# Mutating a nanobody against dTTP/UTP pyrophosphatase

Target, dTTP/UTP pyrophosphatase: MLILASNSPRRKKLLEDAGVRFKVVSKPTDETVKERLKPEDYVMHLSLKKANEVFVDYTEDVVVAADTIVVYNGEILGKPVDEDHAFKMLKMLKAERHEVYTGVTIMSKDKQKTFYSVSEVWMKEYSELQILEYIKTGEPLDKAGAYAIQGLGEQLVDHFSGDFFTIVGLPLKQLLTELKTFDY

Starting binder, a 124-residue nanobody (VHH): EVQLVESGGGVVQPGRSLRLSCAASGFDIDNYVMHWVRQAPGKGLEWIGNINILGAADYNPSLKSLVTISRDDSTNTLYLQMNSLRAEDTAIYYCARESFFDDSSSDIESLDYWGKGTLVTVSS

Structure prediction before any mutation:
Amino acid sequence: MLILASNSPRRKKLLEDAGVRFKVVSKPTDETVKERLKPEDYVMHLSLKKANEVFVDYTEDVVVAADTIVVYNGEILGKPVDEDHAFKMLKMLKAERHEVYTGVTIMSKDKQKTFYSVSEVWMKEYSELQILEYIKTGEPLDKAGAYAIQGLGEQLVDHFSGDFFTIVGLPLKQLLTELKTFDY
Amino acid sequence: EVQLVESGGGVVQPGRSLRLSCAASGFDIDNYVMHWVRQAPGKGLEWIGNINILGAADYNPSLKSLVTISRDDSTNTLYLQMNSLRAEDTAIYYCARESFFDDSSSDIESLDYWGKGTLVTVSS
Repeated sequence: MLILASNSPRRKKLLEDAGVRFKVVSKPTDETVKERLKPEDYVMHLSLKKANEVFVDYTEDVVVAADTIVVYNGEILGKPVDEDHAFKMLKMLKAERHEVYTGVTIMSKDKQKTFYSVSEVWMKEYSELQILEYIKTGEPLDKAGAYAIQGLGEQLVDHFSGDFFTIVGLPLKQLLTELKTFDY
Repeated sequence: EVQLVESGGGVVQPGRSLRLSCAASGFDIDNYVMHWVRQAPGKGLEWIGNINILGAADYNPSLKSLVTISRDDSTNTLYLQMNSLRAEDTAIYYCARESFFDDSSSDIESLDYWGKGTLVTVSS
């Protein structure tokens, strides 16, 4: 059985839209990282940690976990803590380029694979009013970098380079390719 | 800006075939589930089918033998092939993009961007 170790509606939707059969199991994860890690290593480390926390109870299944971060000028941007923080993040990203990293771990009793994917995103020259209107939707509050490219936040994005699904939160095509070597 | 532009409509005789096109801009068509929907004169919207992000199509059972949905990712274009057209196939044909935030119980409510439609008239 394939298990998605994530409560992200976006990751669930991607697998559903691809016609994949799975169930969702997630556990709270301490995302504290004591070491200073490069972005790629950070997301791979957290994806592995999330997979392990579910796998201990599902050792006969294949567990998939992921972690997604936004990186601007070498700095990892997490989820905003409130609307004021979301405003500051979106103002910082305005008319700028940033990167989105997603790390993925696939884990079974016999095999484990961890990888990452990176995409680049360019934001529009949006106004402060557009930021405030977007924050009122509630969409930015649970998103790294305070926006969602596949939702209402699409209006704030000018263009991107690389894999769209990496920006959404799950590099689906690469994941499906890797899953071919797993029995589930 | 997201746009969907249907084309290929017109007047056709019963029994003929027709291929409709939907040119997408502002997004990559293979990143979203894409739909075809039609509306006959005086009727409600009728779902024709969709194509998922891996290219697998699903159809309204009543239309399944008459239609084929495909896409060309290199030209960012969605297609609807219709065969053995009947007078009852006269309708405005729309392409539409599925919303990512959809928790709706209705396929129609899940569609965030629509084309303006292309009219197909099947007339003897």

Residues are numbered sequentially along each chain, not by an antibody scheme. All structures and changes in binding here come from computation, and none is measured at the bench.

The site combines a hydrophobic patch with charged surroundings. In the starting model, the binder's Asn31 and Tyr32 (CDR1) and Ile53 and Leu54 (CDR2) cover target Ala18, Phe164, Phe165, Leu172 and Leu176. In CDR3, Phe100 lies among target Arg10, Lys13, Leu14, Gln150 and Val168. Binder Asp30, Arg97 and Glu98 form salt bridges with target Lys173, Glu154 and Lys13, respectively.

Each design is made from, and compared with, the best sequence so far, called the template.

## Design 1: F101Y

This mutation adds a hydroxyl to CDR3's Phe101, which rests against target Glu139 and Gly151. Upon F101Y, the complex is predicted to form about as readily.

Tyr101 only grazes target Glu139 and Leu152, which suggests that the exact packing of this ring matters little. The starting sequence remains the template.

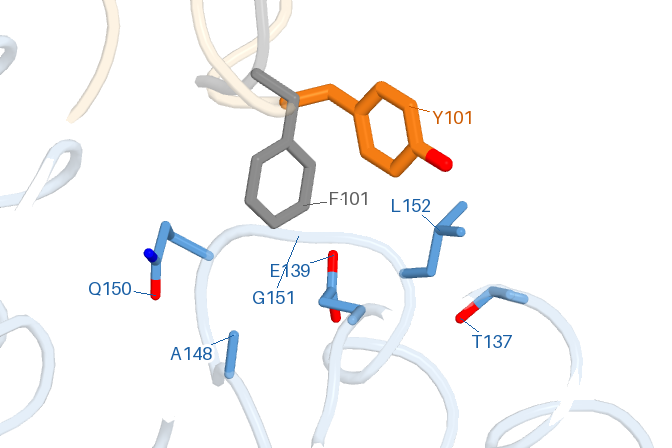
F101Y near target Glu139, Gly151 and Leu152, with the old side chain gray, the new one orange and target residues blue. These views use one predicted model apiece and draw its polar contacts as dashes; only those that persist from model to model count as bonds in the text.

## Design 2: N31D and F100L

Binder Asn31 lies on target Phe164 and Phe165, while binder Phe100 reaches target Arg10, Lys13, Leu14, Gln150 and Val168. The predicted affinity of the double variant, set against the template, comes out behind.

The model gives no reliable pose. A charge beside aromatic rings could be costly, as could a smaller side chain at 100, but the effects cannot be separated. Neither mutation is kept.

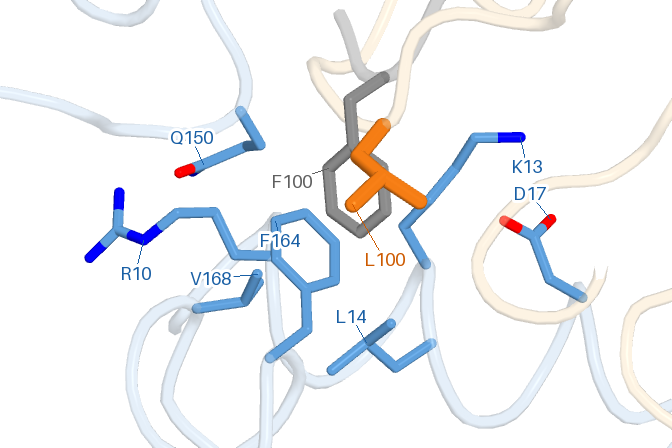
F100L among target Arg10, Lys13, Leu14 and Gln150.

## Design 3: N31P and E98M

Proline replaces binder Asn31 at the target's phenylalanine pair, and methionine replaces binder Glu98, which pairs with target Lys13 but sits near the like charge of Asp17. With both mutations, the binder is expected to grip the target far worse.

Its placement is too uncertain to read contacts. Proline may distort CDR1, and methionine cannot form a salt bridge, so either could be responsible. Both are dropped.

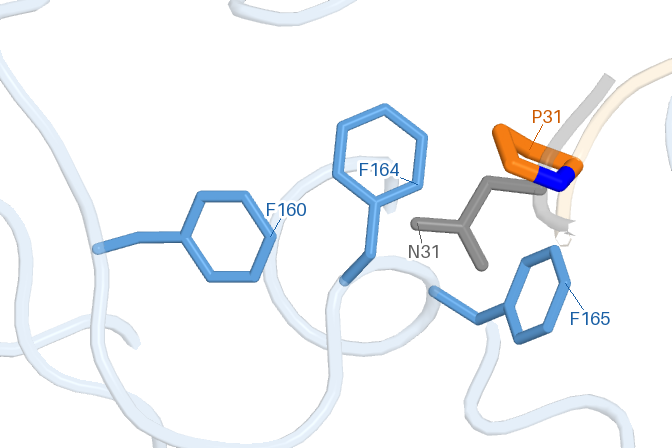
N31P beside target Phe160, Phe164 and Phe165.

## Design 4: N31V

Binder Asn31, the polar neighbor of target Phe164 and Phe165, becomes a small, branched hydrophobic residue. The computed binding verdict for N31V is steady.

Val31 contacts both rings, and its backbone hydrogen-bonds to target Gln150. Binder Ile53 gains a backbone-to-backbone hydrogen bond with target Asp17, while binder Tyr32 leaves target Phe164. These shifts may offset one another. The template stays.

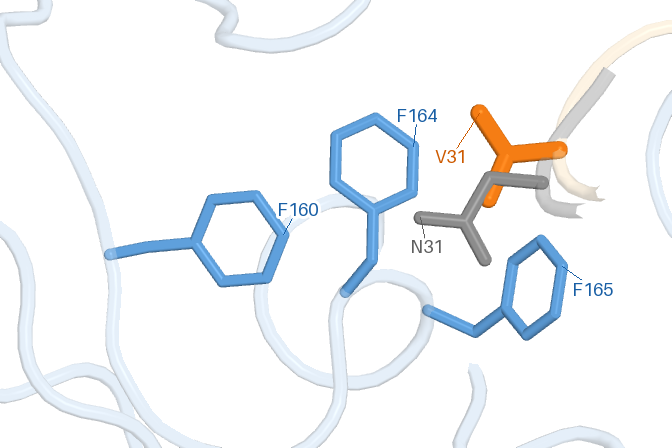
N31V beside target Phe160, Phe164 and Phe165.

## Design 5: R97N and F100Y

In CDR3, Arg97 pairs with target Glu154, and Phe100 sits against the target's Arg10, Lys13 and Leu14, among others. Together, R97N and F100Y are predicted to weaken binding.

No dependable pose emerges. Removing the positive charge or forcing a hydroxyl into a partly nonpolar spot might explain the result, but neither is tested alone. The pair is discarded.

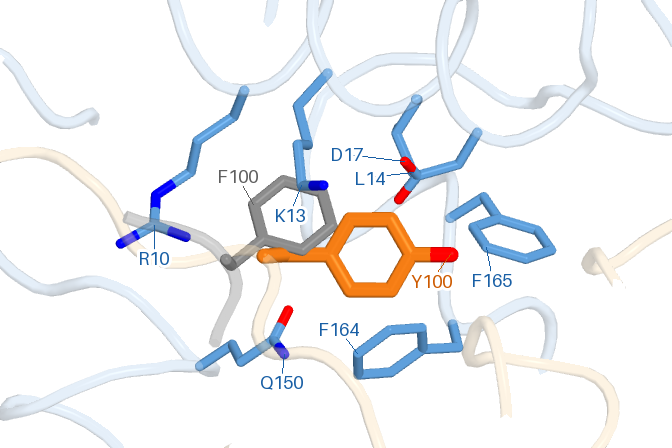
F100Y among target Arg10, Lys13, Leu14 and Gln150.

## Design 6: N31H

An imidazole ring replaces the amide of binder Asn31 against target Phe164 and Phe165. Upon N31H, the modelled complex forms more readily.

His31 touches both phenylalanines and makes a backbone hydrogen bond to target Gln150. Binder Ile53 gains its backbone bond to target Asp17, and binder Tyr32 loses target Phe164. Valine produces the same changes without benefit, so these contacts alone do not explain the gain. Plausibly, a flat, polar ring fits the aromatic surface better. N31H enters the template.

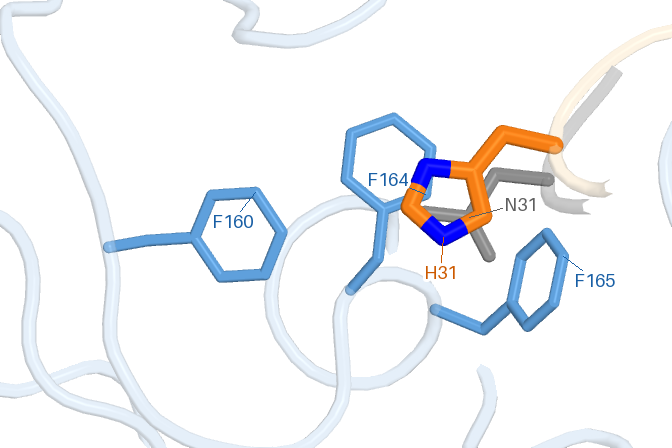
N31H beside target Phe160, Phe164 and Phe165.

## Design 7: F101M and D102E

In the new template, binder Phe101 leans on target Leu152, and binder Asp102 has no lasting contact. The variant's computed affinity comes out even with the template's.

Met101 just brushes target Lys13. Glu102 meets target Pro9 and forms a salt bridge with Lys143, though near the target's negative Asp142. Gains and losses may cancel, or all may be minor. Neither mutation is carried forward.

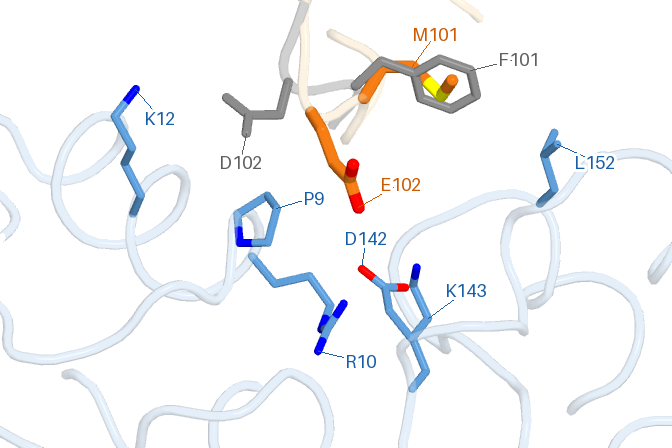
F101M and D102E with target Pro9, Asp142, Lys143 and Leu152.

## Design 8: N52W

Asn52 in CDR2 makes only glancing contact with target Asp17, Ala18 and Gly19. With N52W, the binder is predicted to grip the target worse.

Trp52 presses on target Asp17, but the binder's adjacent Ile53 loses target Ala18 and Leu172. The bulky indole seems to pry its neighbor off the hydrophobic patch. Asn52 stays.

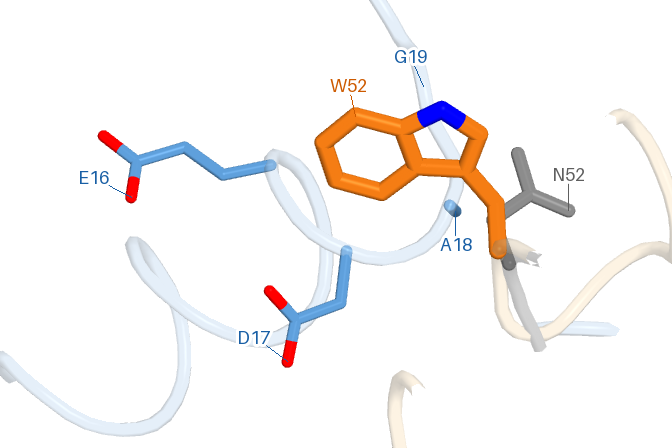
N52W next to target Glu16, Asp17, Ala18 and Gly19.

## Design 9: D102L

Binder Asp102, which has no stable partner on the target, becomes a hydrophobic leucine. The verdict on predicted binding is no real change.

Leu102 settles against target Pro9 and Lys13. This packing is perhaps too peripheral to pay off, and the template is unchanged.

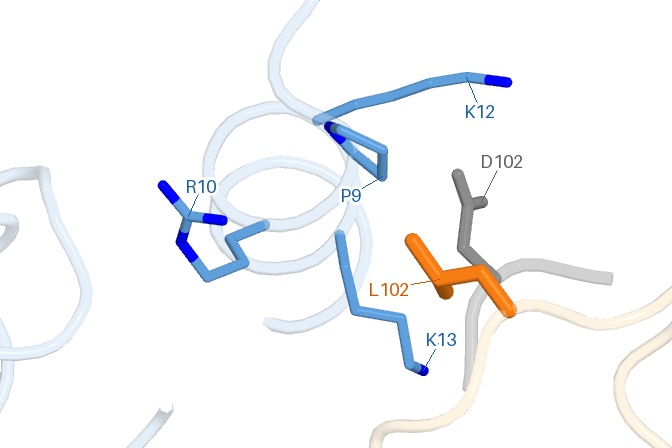
D102L near target Pro9, Arg10, Lys12 and Lys13.

## Design 10: D102M

The same unengaged binder Asp102 becomes a long, flexible methionine. In the model, D102M leaves binding essentially as is.

Met102 merely skims target Lys13. As with leucine, trading the charge for a greasy side chain appears to offer little, and the mutation is not kept.

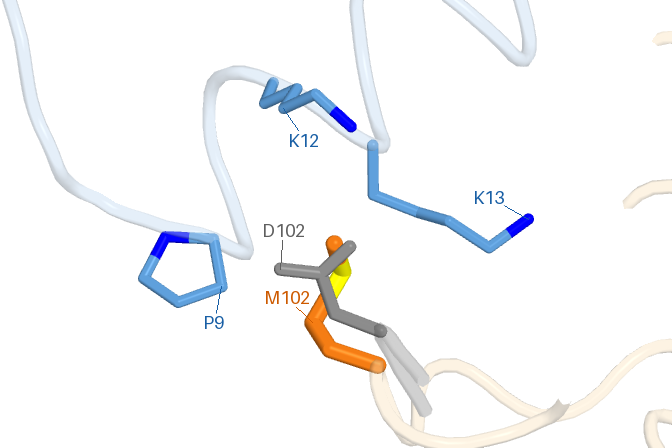
D102M near target Pro9, Lys12 and Lys13.

## Design 11: D102G

Binder Asp102, still without a consistent contact, loses its side chain altogether. Upon D102G, the complex is predicted to form more readily.

Gly102 hardly reaches target Lys13, so direct contact does not account for the gain. Nor does charge removal alone, since leucine and methionine also remove it. Glycine allows backbone angles that other residues disfavor, which may let CDR3 settle more comfortably. D102G joins N31H in the template.

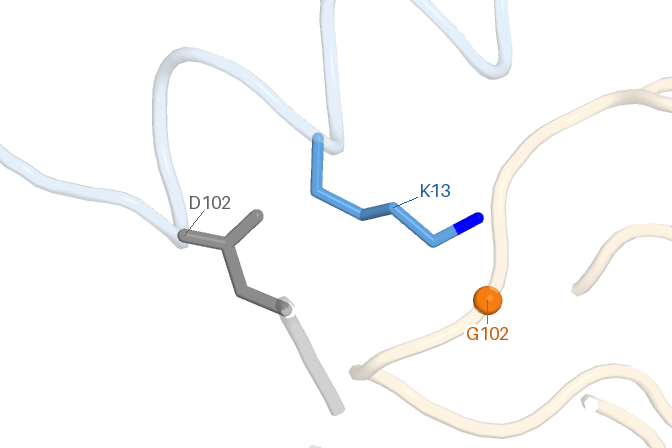
D102G near target Lys13, with the old binder laid onto the new pose.

## Design 12: H31L

Binder His31 lies against target Phe164 and Phe165, its backbone bonded to target Gln150. The expected affinity of the H31L variant comes out far behind the template's.

Leu31 still touches both rings, but the backbone hydrogen bond disappears, as does the salt bridge from binder Arg97 to target Glu154. Taken with valine's neutral result, this suggests that shape counts for more than hydrophobicity here, and that leucine's forked end may shift the binder's seating. His31 stays.

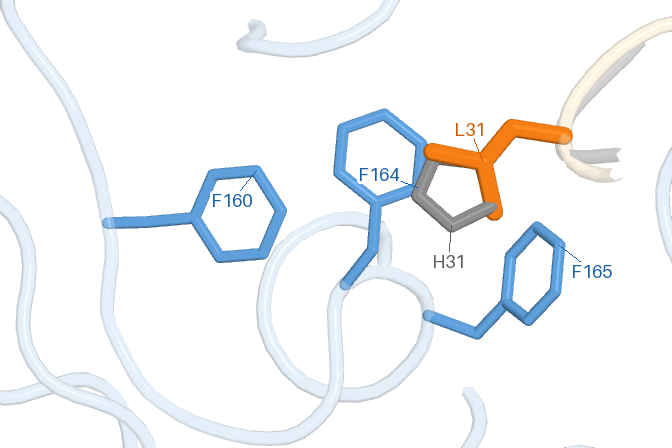
H31L beside target Phe160, Phe164 and Phe165.

## Design 13: L54V and F100P

Binder Leu54 covers target Ala18 and Leu176, and binder Phe100 now rests on target Arg10 and Lys13. With L54V and F100P, the modelled binder grips the target better.

Val54 keeps only target Ala18, and Pro100 sits against target Gln150. Binder Asp103 gains a salt bridge to target Lys12, while binder Arg97 loses its bridge to target Glu154. Proline may hold CDR3 in a useful shape, though the credit cannot be assigned to either mutation. The Arg97 bridge looks dispensable here, which cautions against blaming its loss alone for the H31L result. Both mutations enter the template.

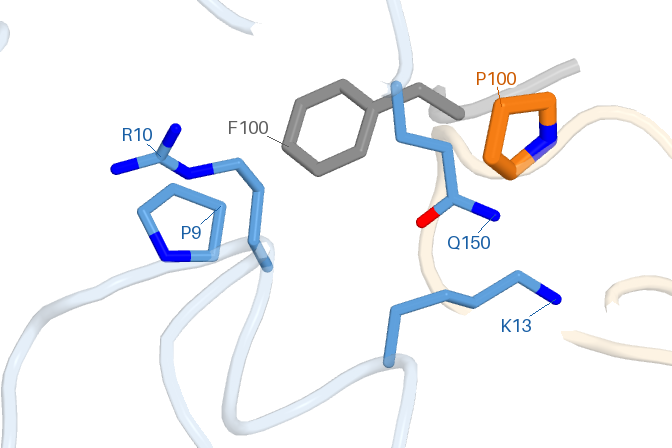
F100P with target Pro9, Arg10, Lys13 and Gln150.

## Design 14: I53Y

Binder Ile53 nestles among target Asp17, Ala18, Phe165 and Leu172, with a backbone hydrogen bond to Asp17. The predicted binding verdict for I53Y is sharply worsened.

Tyr53 contacts target Leu14, Asp17, Phe165 and Leu172 and hydrogen-bonds to Asp17 and Gln150. Binder His31, Tyr32 and Phe101 pick up target Phe160, Glu154 and Glu139, respectively. However, the backbone-to-backbone bond is gone, binder residues 53 and 54 both leave target Ala18, and binder Asp103 parts from target Lys12. The larger ring probably reseats the binder, and the new contacts fail to compensate. Ile53 stays.

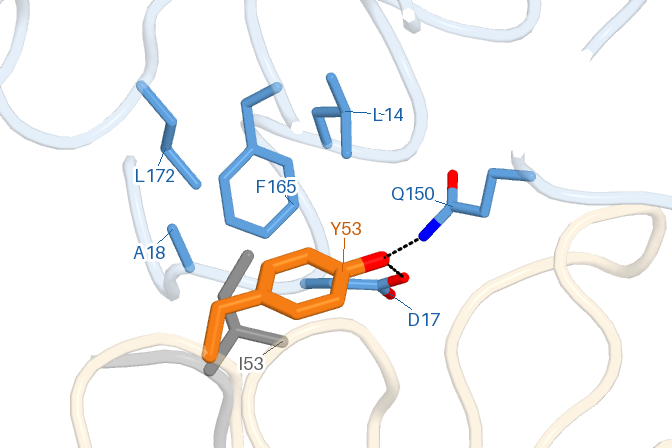
I53Y among target Leu14, Asp17, Ala18, Gln150, Phe165 and Leu172.

## Design 15: V33Y

Val33 in CDR1 sits directly against target Asp17. V33Y is predicted to weaken binding greatly.

The model finds no convincing pose, so contacts offer no explanation. Tyrosine may simply be too large for the space beside this target helix. The template keeps Val33.

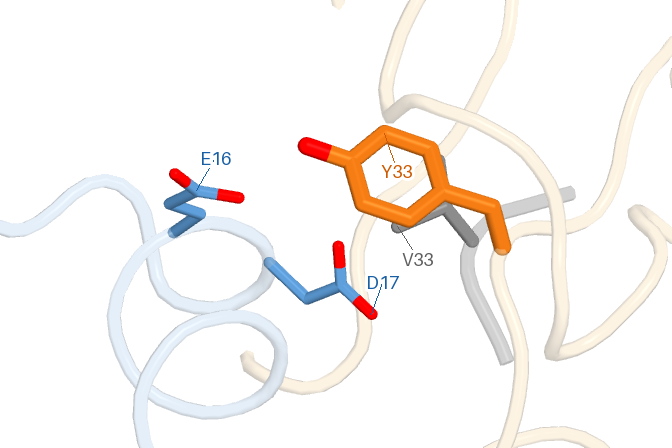
V33Y next to target Glu16 and Asp17.

## The final design

The best sequence is design 13, which carries N31H, L54V, F100P and D102G. Its predicted binding is far better than the starting nanobody's, and its interface is modelled with confidence.

Final sequence: EVQLVESGGGVVQPGRSLRLSCAASGFDIDHYVMHWVRQAPGKGLEWIGNINIVGAADYNPSLKSLVTISRDDSTNTLYLQMNSLRAEDTAIYYCARESPFGDSSSDIESLDYWGKGTLVTVSS

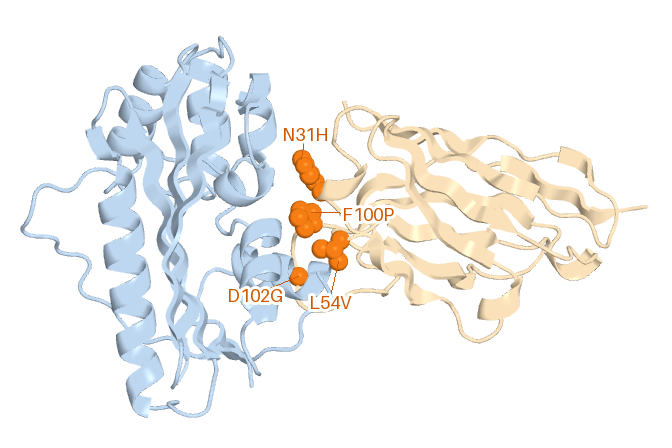
The whole final complex, with the target pale blue, the binder pale orange and side chains that differ from the start as orange spheres.

## What this target wants from a binder

At the target's Phe164 and Phe165, the predictions favor histidine at binder position 31, with its backbone bonded to target Gln150. Neither aliphatic residue tried there matches it.

Around target Asp17 and Ala18, they favor compact side chains: binder Val33, Asn52, Ile53 and Val54. In the final model, Asn52 and Ile53 both hydrogen-bond to the target's Asp17 backbone, and Ile53 also reaches target Phe165 and Leu172.

In CDR3, loop shape appears to matter more than added contact. Glycine is favored at 102, and so is proline at 100, although it is tested only together with Val54. Binder Glu98 and Asp103 supply negative charges for target Lys13 and Lys12. Binder Phe101 rests on target Gly151 and seems tolerant of substitution.

The predictions argue against large aromatics at binder positions 33, 52 and 53, and against leucine at 31. They also disfavor the pairs N31D with F100L, N31P with E98M, and R97N with F100Y, without showing which partner is responsible.